Fitting an antibody to a YCII-related protein

This site asks an antibody to satisfy several kinds of chemistry at once. Small helix residues and a phenylalanine offer nonpolar surface, neighbouring strands offer backbone hydrogen bonds, and acidic and basic side chains lie among them. The target is a YCII-related domain-containing protein from the Terrabacteria group, and the binder is an antibody Fv.

Target sequence: MRYMLTFYAIEDEWMALPQSEREAGVADIGKWFAEHAGSGRIVEGHRLARGTKTVRLGRVRKKDLPMVSDGPFIEAKESVGSYAVVDVKDEDEAIAIAKRWPGGGAVEVRPVAD

Starting design: VH: DVQLQESGPSLVKPSQTLSLTCSVTGDVSDDYASSWIRKFPGNRLEYMGYVNYDGRTYYNPSLKSRISITRDTSKNQYYLDLNSVTTEDTATYYCANGILEYWGQGTLVTVSA VL: DIVLTQSPATLSVTPGNSVSLSCRASQSGGLFLHWYQQKSHESPRLLIKFISQRASGIPSRFSGSGSGTDFTLSINSVETEDFGMYFCQQRNGDLFTFGGGTKLEIK

In silico complex, binder last:
Amino acid sequence: MRYMLTFYAIEDEWMALPQSEREAGVADIGKWFAEHAGSGRIVEGHRLARGTKTVRLGRVRKKDLPMVSDGPFIEAKESVGSYAVVDVKDEDEAIAIAKRWPGGGAVEVRPVAD
Amino acid sequence: DVQLQESGPSLVKPSQTLSLTCSVTGDVSDDYASSWIRKFPGNRLEYMGYVNYDGRTYYNPSLKSRISITRDTSKNQYYLDLNSVTTEDTATYYCANGILEYWGQGTLVTVSA
Amino acid sequence: DIVLTQSPATLSVTPGNSVSLSCRASQSGGLFLHWYQQKSHESPRLLIKFISQRASGIPSRFSGSGSGTDFTLSINSVETEDFGMYFCQQRNGDLFTFGGGTKLEIK
């Protein structure tokens, strides 16, 4: 079964760390990816650049005019920094992988419908 | 550290099944994905497929009708079967674990009449 | 289909000089871009994993960079032991693709 793991981080907390600790954190994230890719669990992974834009489409099946704005749909101090897709036996395994994420913040675990 | 070694025939006749074994020693883990890769004459590498930590498999679509990869975790071995070989299957065959960081030494398999 | 195009096909260099090897992917595979070295009669050796991370035991003269579809392996101050074939490899979902390789040879 496939799950999307979305990794949320608080950039200010990362930038408050000394540079050596930020570099160690990035290395730990690399080790996490290597371990779970090595088992065949991680099948896709991307780091996301800054510069989120939101396209608001309005009501479902109504022909409302689209609007484009800078920033995420819901403004929060957490933002998506990366994502992975994992292919595992069940949700408990996906959560176990997510618990070992060394980047801090939060990880959303969502099943892929198809 | 992990060591891998391929074993099996060096010569196979056309239309037969090529069968190879990968033996894994050293710092062995059941949690690795286990892959087969081949190198053709002319230095072209082709990824053939893997068996993941829980026994599920993926095969290169170009080989899907002819390939089978299996594992025996109690022996720390995994296996390649390639059916209905032709001379175009002549290559050096490698086994590899993980994200392909641990490779066997390779075994040359020649397919000829 | 995913294609990895490596260039140049052959690169002649005098030991001590630095070189850059190119790998261009037809589609992005995200973080799953790795570099391998293969010397004559040897197995491939992982050099760089996940675009820019040196594998264990790899000298610091090797470095990787790039993003999206355009990637570079750099070798600072090439040593005689560095001559051989270099391959990039991408994973995109379940598709694993190797580049055609670059031969690094003595000038």
């Amino acid at each position: 079964m496939r799950y999307m793991l979305t990794f949320y981080a608080i950039e200010d907390e990362w930038m408050a760390l000394p540079q050596s600790e930020r570099e160690a954190g990035v290395a730990d994230i690399g080790k996490w990816f290597a371990e779970h890719a090595g088992s065949g669990r991680i099948v896709e992974g991307h780091r996301l650049a800054r510069g989120t834009k939101t396209v608001r489409l309005g009501r479902v099946r109504k022909k409302d005019l689209p609007m484009v704005s800078d920033g995420p749909f819901i403004e929060a101090k957490e933002s998506v920094g990366s994502y992975a897709v994992v292919d595992v036996k069940d949700e408990d395994e996906a959560i176990a992988i997510a618990k070992r994420w060394p980047g801090g913040g939060a990880v959303e675990v969502r099943p892929v419908a198809d | 550290d992990v060591q891998l070694q391929e074993s099996g025939p060096s010569l196979v006749k056309p239309s037969q099944t090529l069968s190879l074994t990968c033996s894994v020693t050293g710092d062995v883990s059941d949690d690795y994905a286990s892959s087969w890769i081949r190198k053709f004459p002319g230095n072209r590498l082709e990824y053939m497929g893997y068996v993941n930590y829980d026994g599920r498999t993926y095969y290169n679509p170009s080989l899907k009708s002819r390939i089978s990869i299996t594992r025996d975790t109690s022996k720390n071995q995994y296996y390649l079967d390639l059916n209905s070989v032709t001379t175009e299957d002549t290559a050096t065959y490698y086994c590899a674990n993980g994200i392909l960081e641990y490779w066997g030494q390779g075994t040359l398999v020649t397919v000829s009449a | 289909d995913i294609v990895l195009t490596q260039s140049p096909a052959t690169l002649s260099v005098t030991p001590g000089n630095s070189v850059s090897l190119s790998c261009r992917a037809s589609q992005s595979g995200g973080l799953f871009l790795h570099w391998y070295q293969q010397k004559s009669h040897e197995s491939p050796r992982l050099l760089i994993k996940f675009i820019s991370q040196r594998a264990s035991g790899i000298p610091s003269r090797f470095s990787g960079s790039g993003s999206g579809t355009d990637f570079t392996l750099s070798i600072n101050s090439v040593e005689t032991e560095d001559f051989g074939m270099y391959f990039c490899q991408q994973r995109n979902g379940d598709l694993f693709t190797f580049g055609g390789g670059t031969k690094l040879e003595i000038k």

All structures are modeled, and every statement about binding is a prediction drawn from them, not a measurement. H: and L: mark the antibody's heavy and light chains, each numbered sequentially, and unprefixed residues belong to the target. Each step mutates the incumbent, the best design so far, and is compared with it.

What follows from glutamate in place of H:Tyr53, tyrosine in place of H:Arg56 and phenylalanine in place of L:Arg91? Predicted affinity decreases sharply, and no reliable pose emerges. In the incumbent, H:Tyr53 of CDR-H2 lies against Ser39, Arg41 and Glu93, H:Arg56 forms a salt bridge with Asp87, and L:Arg91 hydrogen-bonds to the Ile42 backbone. Placing an acid near Glu93 while removing a charge partner for Asp87 is plausibly costly.

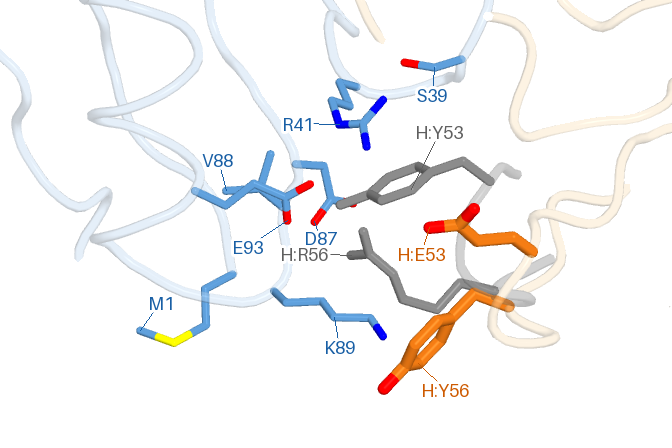
Glutamate at H:53 and tyrosine at H:56 are overlaid on the earlier pose near Arg41, Asp87 and Glu93, with old side chains gray, new ones orange and target residues blue. Throughout, dashed lines are the polar contacts of just the one model drawn; the text counts only contacts that most of the models share.

How does the design fare with serine in place of H:Asp31, threonine in place of H:Tyr53 and glycine in place of L:Leu31? It is less likely to bind, by the model, and its placement is uncertain. Serine cannot reproduce the salt bridge to Arg41, threonine is much smaller than tyrosine, and glycine has no side chain to cover Phe33, Gly45 and His46. Any of these could matter.

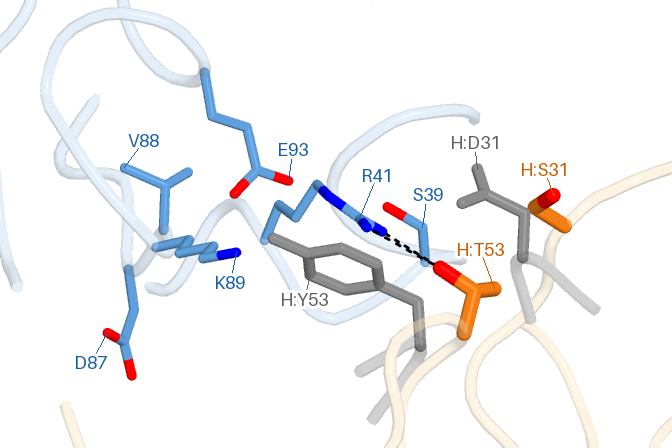
Threonine at H:53 and serine at H:31 are shown with Ser39, Arg41 and Glu93.

What about methionine in place of H:Tyr32, tyrosine in place of H:Arg56 and aspartate in place of L:Ser28? These are predicted to impair binding severely, leaving no trustworthy pose. H:Tyr32 only grazes Gly38 and Ser39, and L:Ser28 only brushes His46, so suspicion falls on removing the charge that pairs with Asp87.

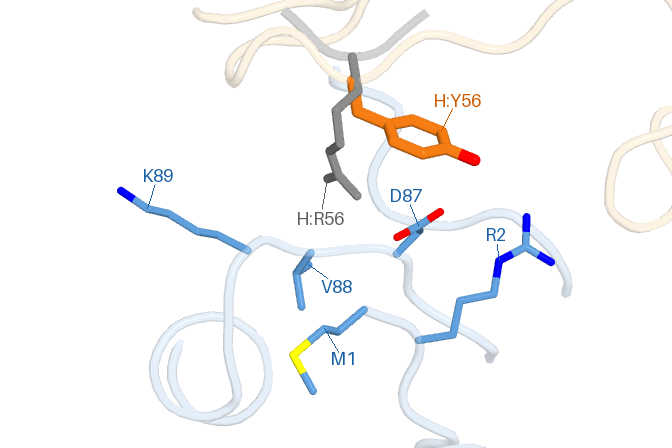
Tyrosine at H:56 is shown with Asp87, Val88 and Lys89.

What is the effect of valine in place of L:Phe50 and asparagine in place of L:Arg91? The pair comes out far behind in the prediction, without a settled pose. L:Phe50 of CDR-L2 rests on the helix at Phe33 and Ala34, while L:Arg91 reaches Ile42 and Val43. Both replacements may be too short for these jobs.

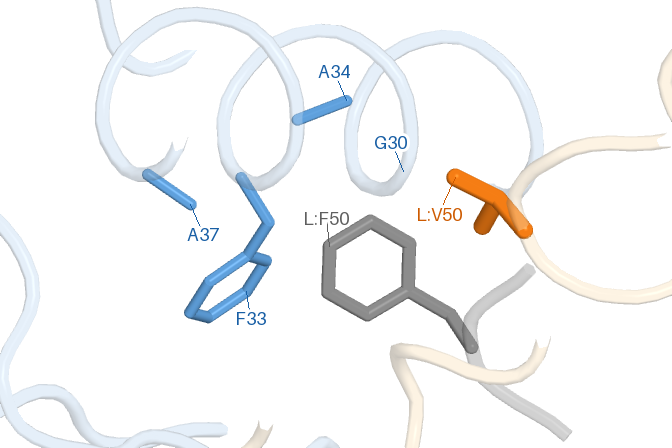
Valine at L:50 is shown with Phe33, Ala34 and Ala37.

What happens with alanine in place of H:Asp54, serine in place of L:Asn92 and tyrosine in place of L:Asp94? Predicted affinity increases greatly, and this becomes the incumbent. H:Ala54 sits against Lys89, which the aspartate scarcely reached. In CDR-L3, L:Tyr94 gives up a salt bridge to Arg2 and makes a backbone hydrogen bond with Val43, while L:92 has no lasting contact either way. H:Tyr53 adds contact with Val88 and a bond to the Lys89 backbone, although hydrogen bonds to Gly38, Gly45 and Asp87 disappear elsewhere. A closer fit of both loops may outweigh those losses, but no mutation can be credited alone.

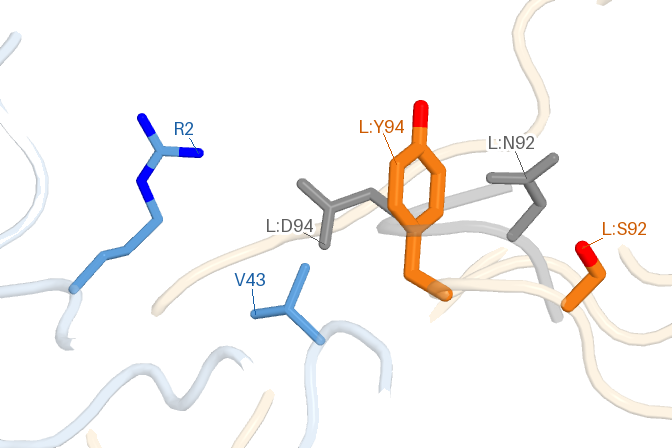
Tyrosine at L:94 and serine at L:92 are shown with Arg2 and Val43.

How do isoleucine in place of L:Leu31, leucine in place of L:Phe32 and leucine in place of L:Gln53 perform? They are expected to help, and all are carried forward. The incumbent's L:Leu31 leans on Arg47, whereas isoleucine also covers Phe33, Gly45 and His46 and restores the backbone bond to Gly45. L:32 shifts from Phe33 to Ile42 and Glu44, and L:Leu53 meets Gly30, where the glutamine only skimmed Ala27. Backbone bonds also form from H:Ala33 to Gly38 and from L:Gly93 to Val43. The branched nonpolar side chains seem to let the light chain settle along the strand.

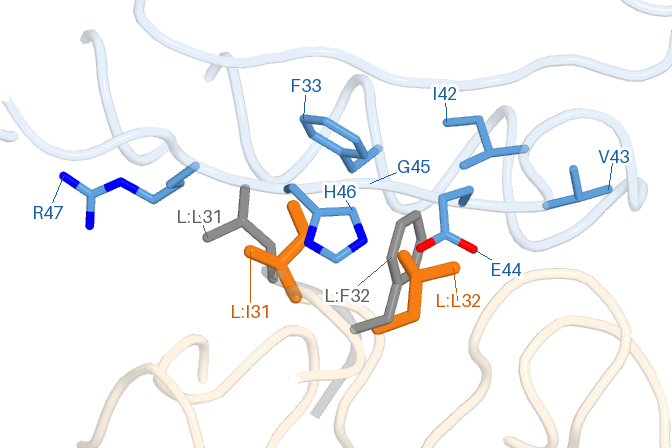
Isoleucine at L:31 and leucine at L:32 are shown with Phe33 and Ile42 through Arg47, with the old binder overlaid on the new pose.

What comes of aspartate in place of H:Tyr53, serine in place of L:Leu32 and methionine in place of L:Gly93? The model finds the variant much less likely to bind and cannot place it reliably. Aspartate swaps a broad ring for a charge near Glu93, and serine offers Ile42 little nonpolar surface. Methionine adds bulk where the glycine backbone bonds to Val43 and Glu44. Each is a plausible liability.

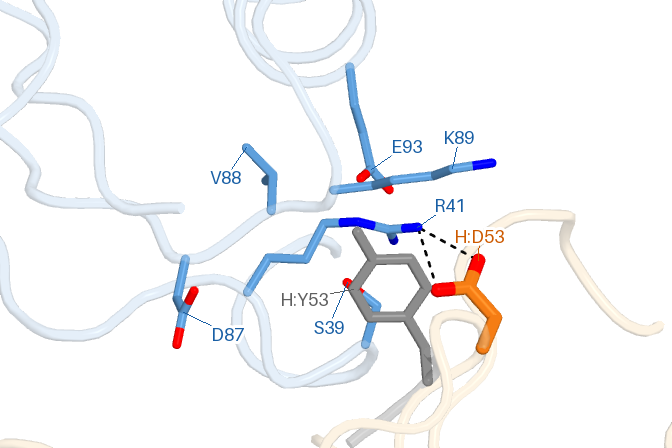
Aspartate at H:53 is shown with Ser39, Arg41, Lys89 and Glu93.

Where do arginine in place of L:Leu53, serine in place of L:Gly93 and arginine in place of L:Tyr94 lead? Predicted affinity falls steeply. L:Arg94 still touches Val43, but L:Arg53 leaves Gly30, and L:Ser93 lacks the glycine's bonds to Val43 and Glu44. L:Ile31 also loses Gly45 and His46, suggesting that the light chain loosens along the strand.

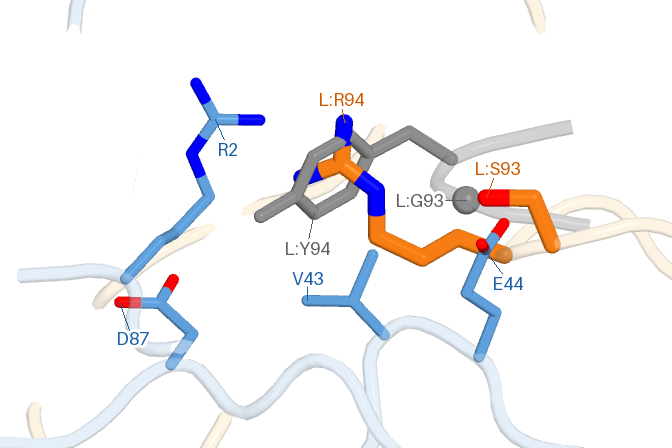
Arginine at L:94 and serine at L:93 are shown with Arg2, Val43 and Glu44.

What if histidine stands in place of H:Tyr32, H:Arg56 and L:Gly93? This is expected to hurt considerably. H:His32 makes no stable contact, and H:His56 meets Asp87 with a hydrogen bond instead of a salt bridge, consistent with histidine being mostly neutral. L:His93 bonds to Glu44, but the backbone links to Val43, Gly45 and Gly38 vanish. The new contacts apparently do not make up the difference.

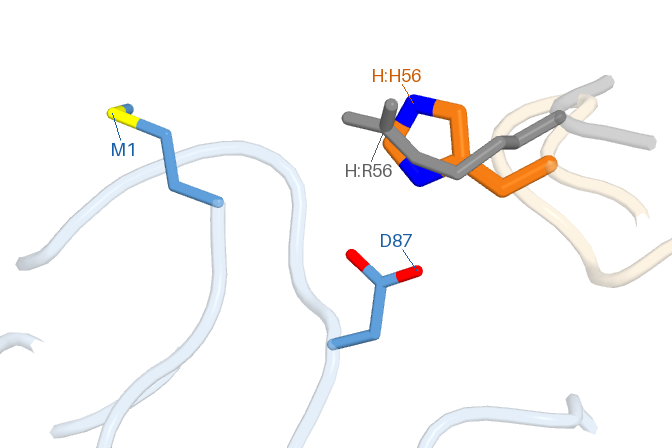
Histidine at H:56 is shown with Met1 and Asp87.

How do isoleucine in place of H:Tyr58 and isoleucine in place of L:Phe50 compare? Predicted affinity is essentially unchanged, so the incumbent stays. Neither residue at H:58 holds on to the target. L:Ile50 gives up Ala37 but keeps Phe33 and Ala34, so this helix patch seems not to require an aromatic ring.

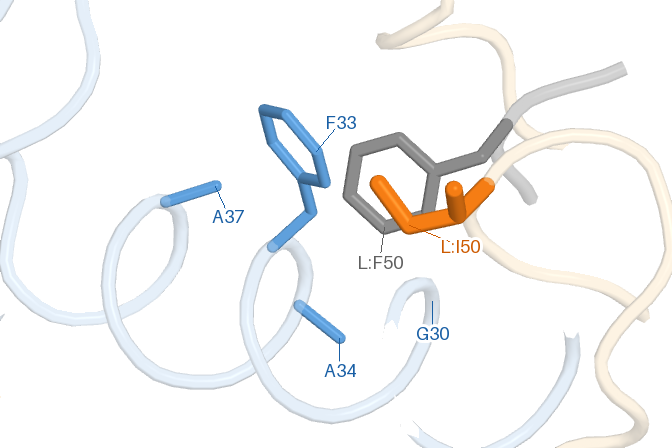
Isoleucine at L:50 is shown with Phe33, Ala34 and Ala37.

What results from valine in place of L:Leu32, alanine in place of L:Gly93 and tryptophan in place of L:Tyr94? The variant comes out behind in the prediction. The shorter valine no longer reaches Ile42 or Glu44, and alanine touches Glu44 without the glycine's hydrogen bonds. Tryptophan keeps the Val43 contact and adds a backbone bond there, but the bonds to Gly38 and Gly45 go. Even a methyl group at L:93 may disturb the fit, though the valine could also be responsible.

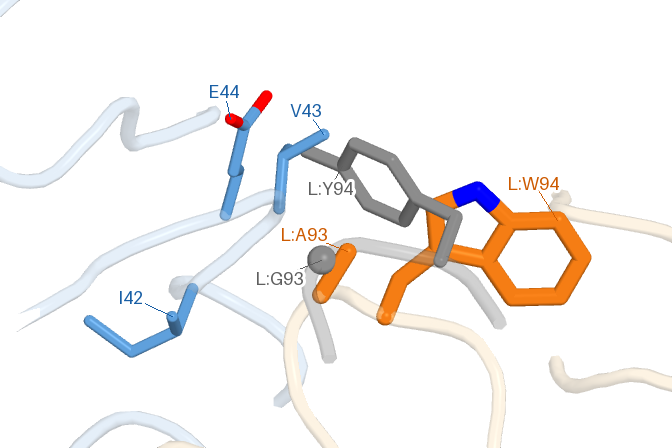
Tryptophan at L:94 and alanine at L:93 are shown with Ile42, Val43 and Glu44, with the old binder overlaid on the new pose.

What do leucine in place of H:Tyr32 and asparagine in place of H:Tyr58 bring? They are predicted to improve binding, and both join the incumbent. H:Leu32 grazes Gly38 and Ser39 as the tyrosine did, and H:58 still has no lasting contact. L:Tyr94 now lies against Arg2, but the contacts do not really explain the gain.

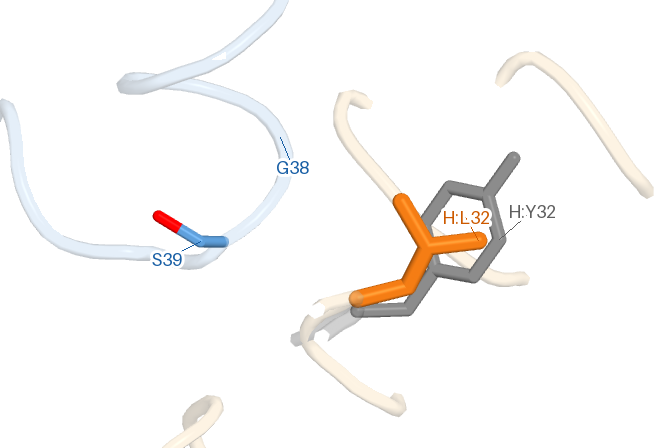
Leucine at H:32 is shown with Gly38 and Ser39.

How does the model treat lysine in place of H:Arg56, arginine in place of L:Leu95 and tyrosine in place of L:Phe96? The variant is about as likely to bind as the incumbent, which is retained. Lysine preserves the salt bridge to Asp87, and the two light-chain positions stay out of steady contact. Together with the tyrosine and histidine variants, this suggests that positive charge is what counts at H:56.

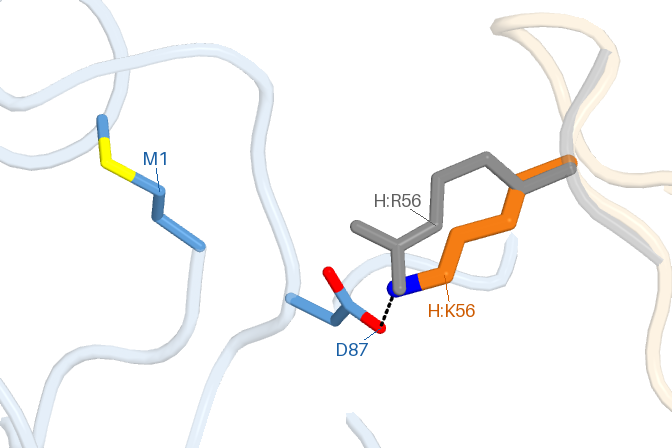
Lysine at H:56 is shown with Met1 and Asp87.

What happens with tryptophan in place of H:Tyr53, tyrosine in place of H:Arg56 and alanine in place of L:Gly30? Predicted affinity drops sharply, and no dependable pose is found. Tryptophan is aromatic but lacks the hydroxyl that presumably bonds to Glu93, and tyrosine cannot form the Asp87 salt bridge. L:Gly30 only skims Gly45 and His46, so the heavy-chain mutations are the likelier causes.

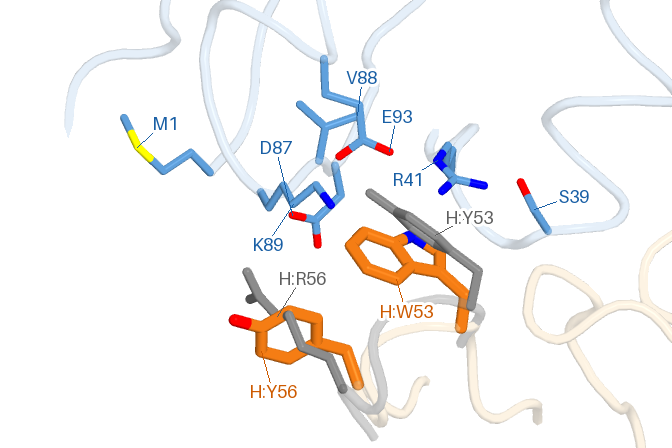
Tryptophan at H:53 and tyrosine at H:56 are shown with Arg41, Asp87, Lys89 and Glu93.

What is the outcome of phenylalanine in place of L:Gly30, tyrosine in place of L:Phe50 and aspartate in place of L:Tyr94? They are predicted to impair binding greatly. L:Phe30 gains contact with His46, and L:Tyr50 trades Ala37 for hydrogen bonds to the Phe33 and Ala34 backbone. However, aspartate hardly reaches Arg2 or Val43 and lacks the tyrosine's hydrogen bond to Asp87. Backbone bonds to Val43 and Gly45 also disappear, so losses along the strand probably outweigh the additions.

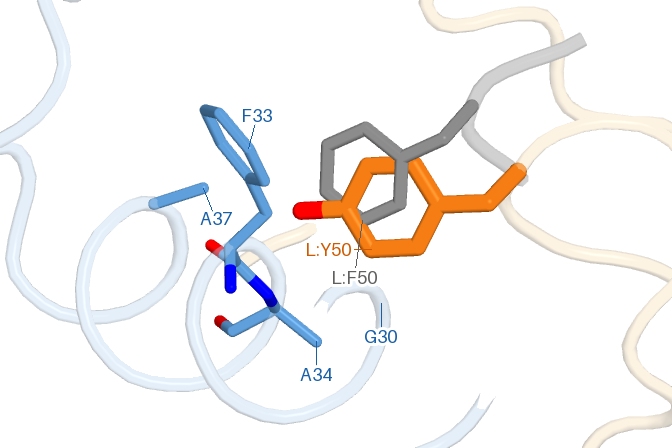
Tyrosine at L:50 is shown with Phe33, Ala34 and Ala37.

The best design overall carries H:Leu32, H:Ala54, H:Asn58, L:Ile31, L:Leu32, L:Leu53, L:Ser92 and L:Tyr94. It comes out far ahead of the start in the prediction, with a confidently modeled interface.

Final design: VH: DVQLQESGPSLVKPSQTLSLTCSVTGDVSDDLASSWIRKFPGNRLEYMGYVNYAGRTNYNPSLKSRISITRDTSKNQYYLDLNSVTTEDTATYYCANGILEYWGQGTLVTVSA VL: DIVLTQSPATLSVTPGNSVSLSCRASQSGGILLHWYQQKSHESPRLLIKFISLRASGIPSRFSGSGSGTDFTLSINSVETEDFGMYFCQQRSGYLFTFGGGTKLEIK

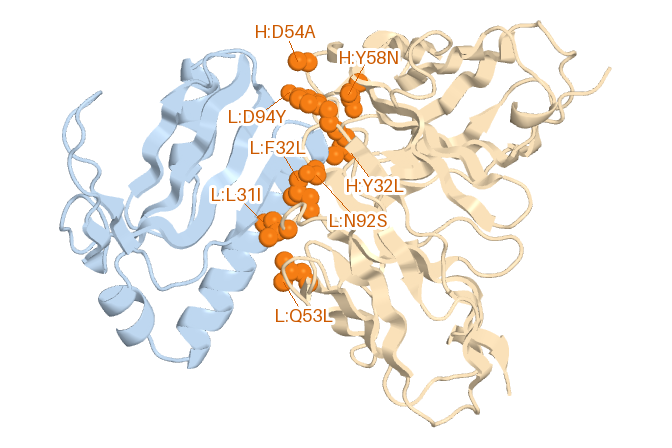
The whole final complex is shown with the target pale blue, the binder pale orange and side chains that differ from the start as orange spheres.

Although the mutations always come in groups, the predictions favor a consistent pattern. On the heavy chain, they favor tyrosine at H:53 spanning Ser39, Arg41, Lys89 and Glu93, alanine at H:54 against Lys89, and arginine or lysine at H:56 facing Asp87. The best design also keeps H:Asp31 paired with Arg41. On the light chain, they favor isoleucine at L:31 and leucine at L:32 along the Ile42 to Arg47 strand, with phenylalanine or isoleucine at L:50 and leucine at L:53 on the helix. Glycine at L:93 lets the backbone bond to Val43 and Glu44, while tyrosine at L:94 reaches Arg2, Val43 and Asp87. The predictions argue against replacing H:Tyr53 or L:Arg91, neutralizing H:56, shortening L:Leu32, adding a side chain at L:93, or placing a charge at L:94.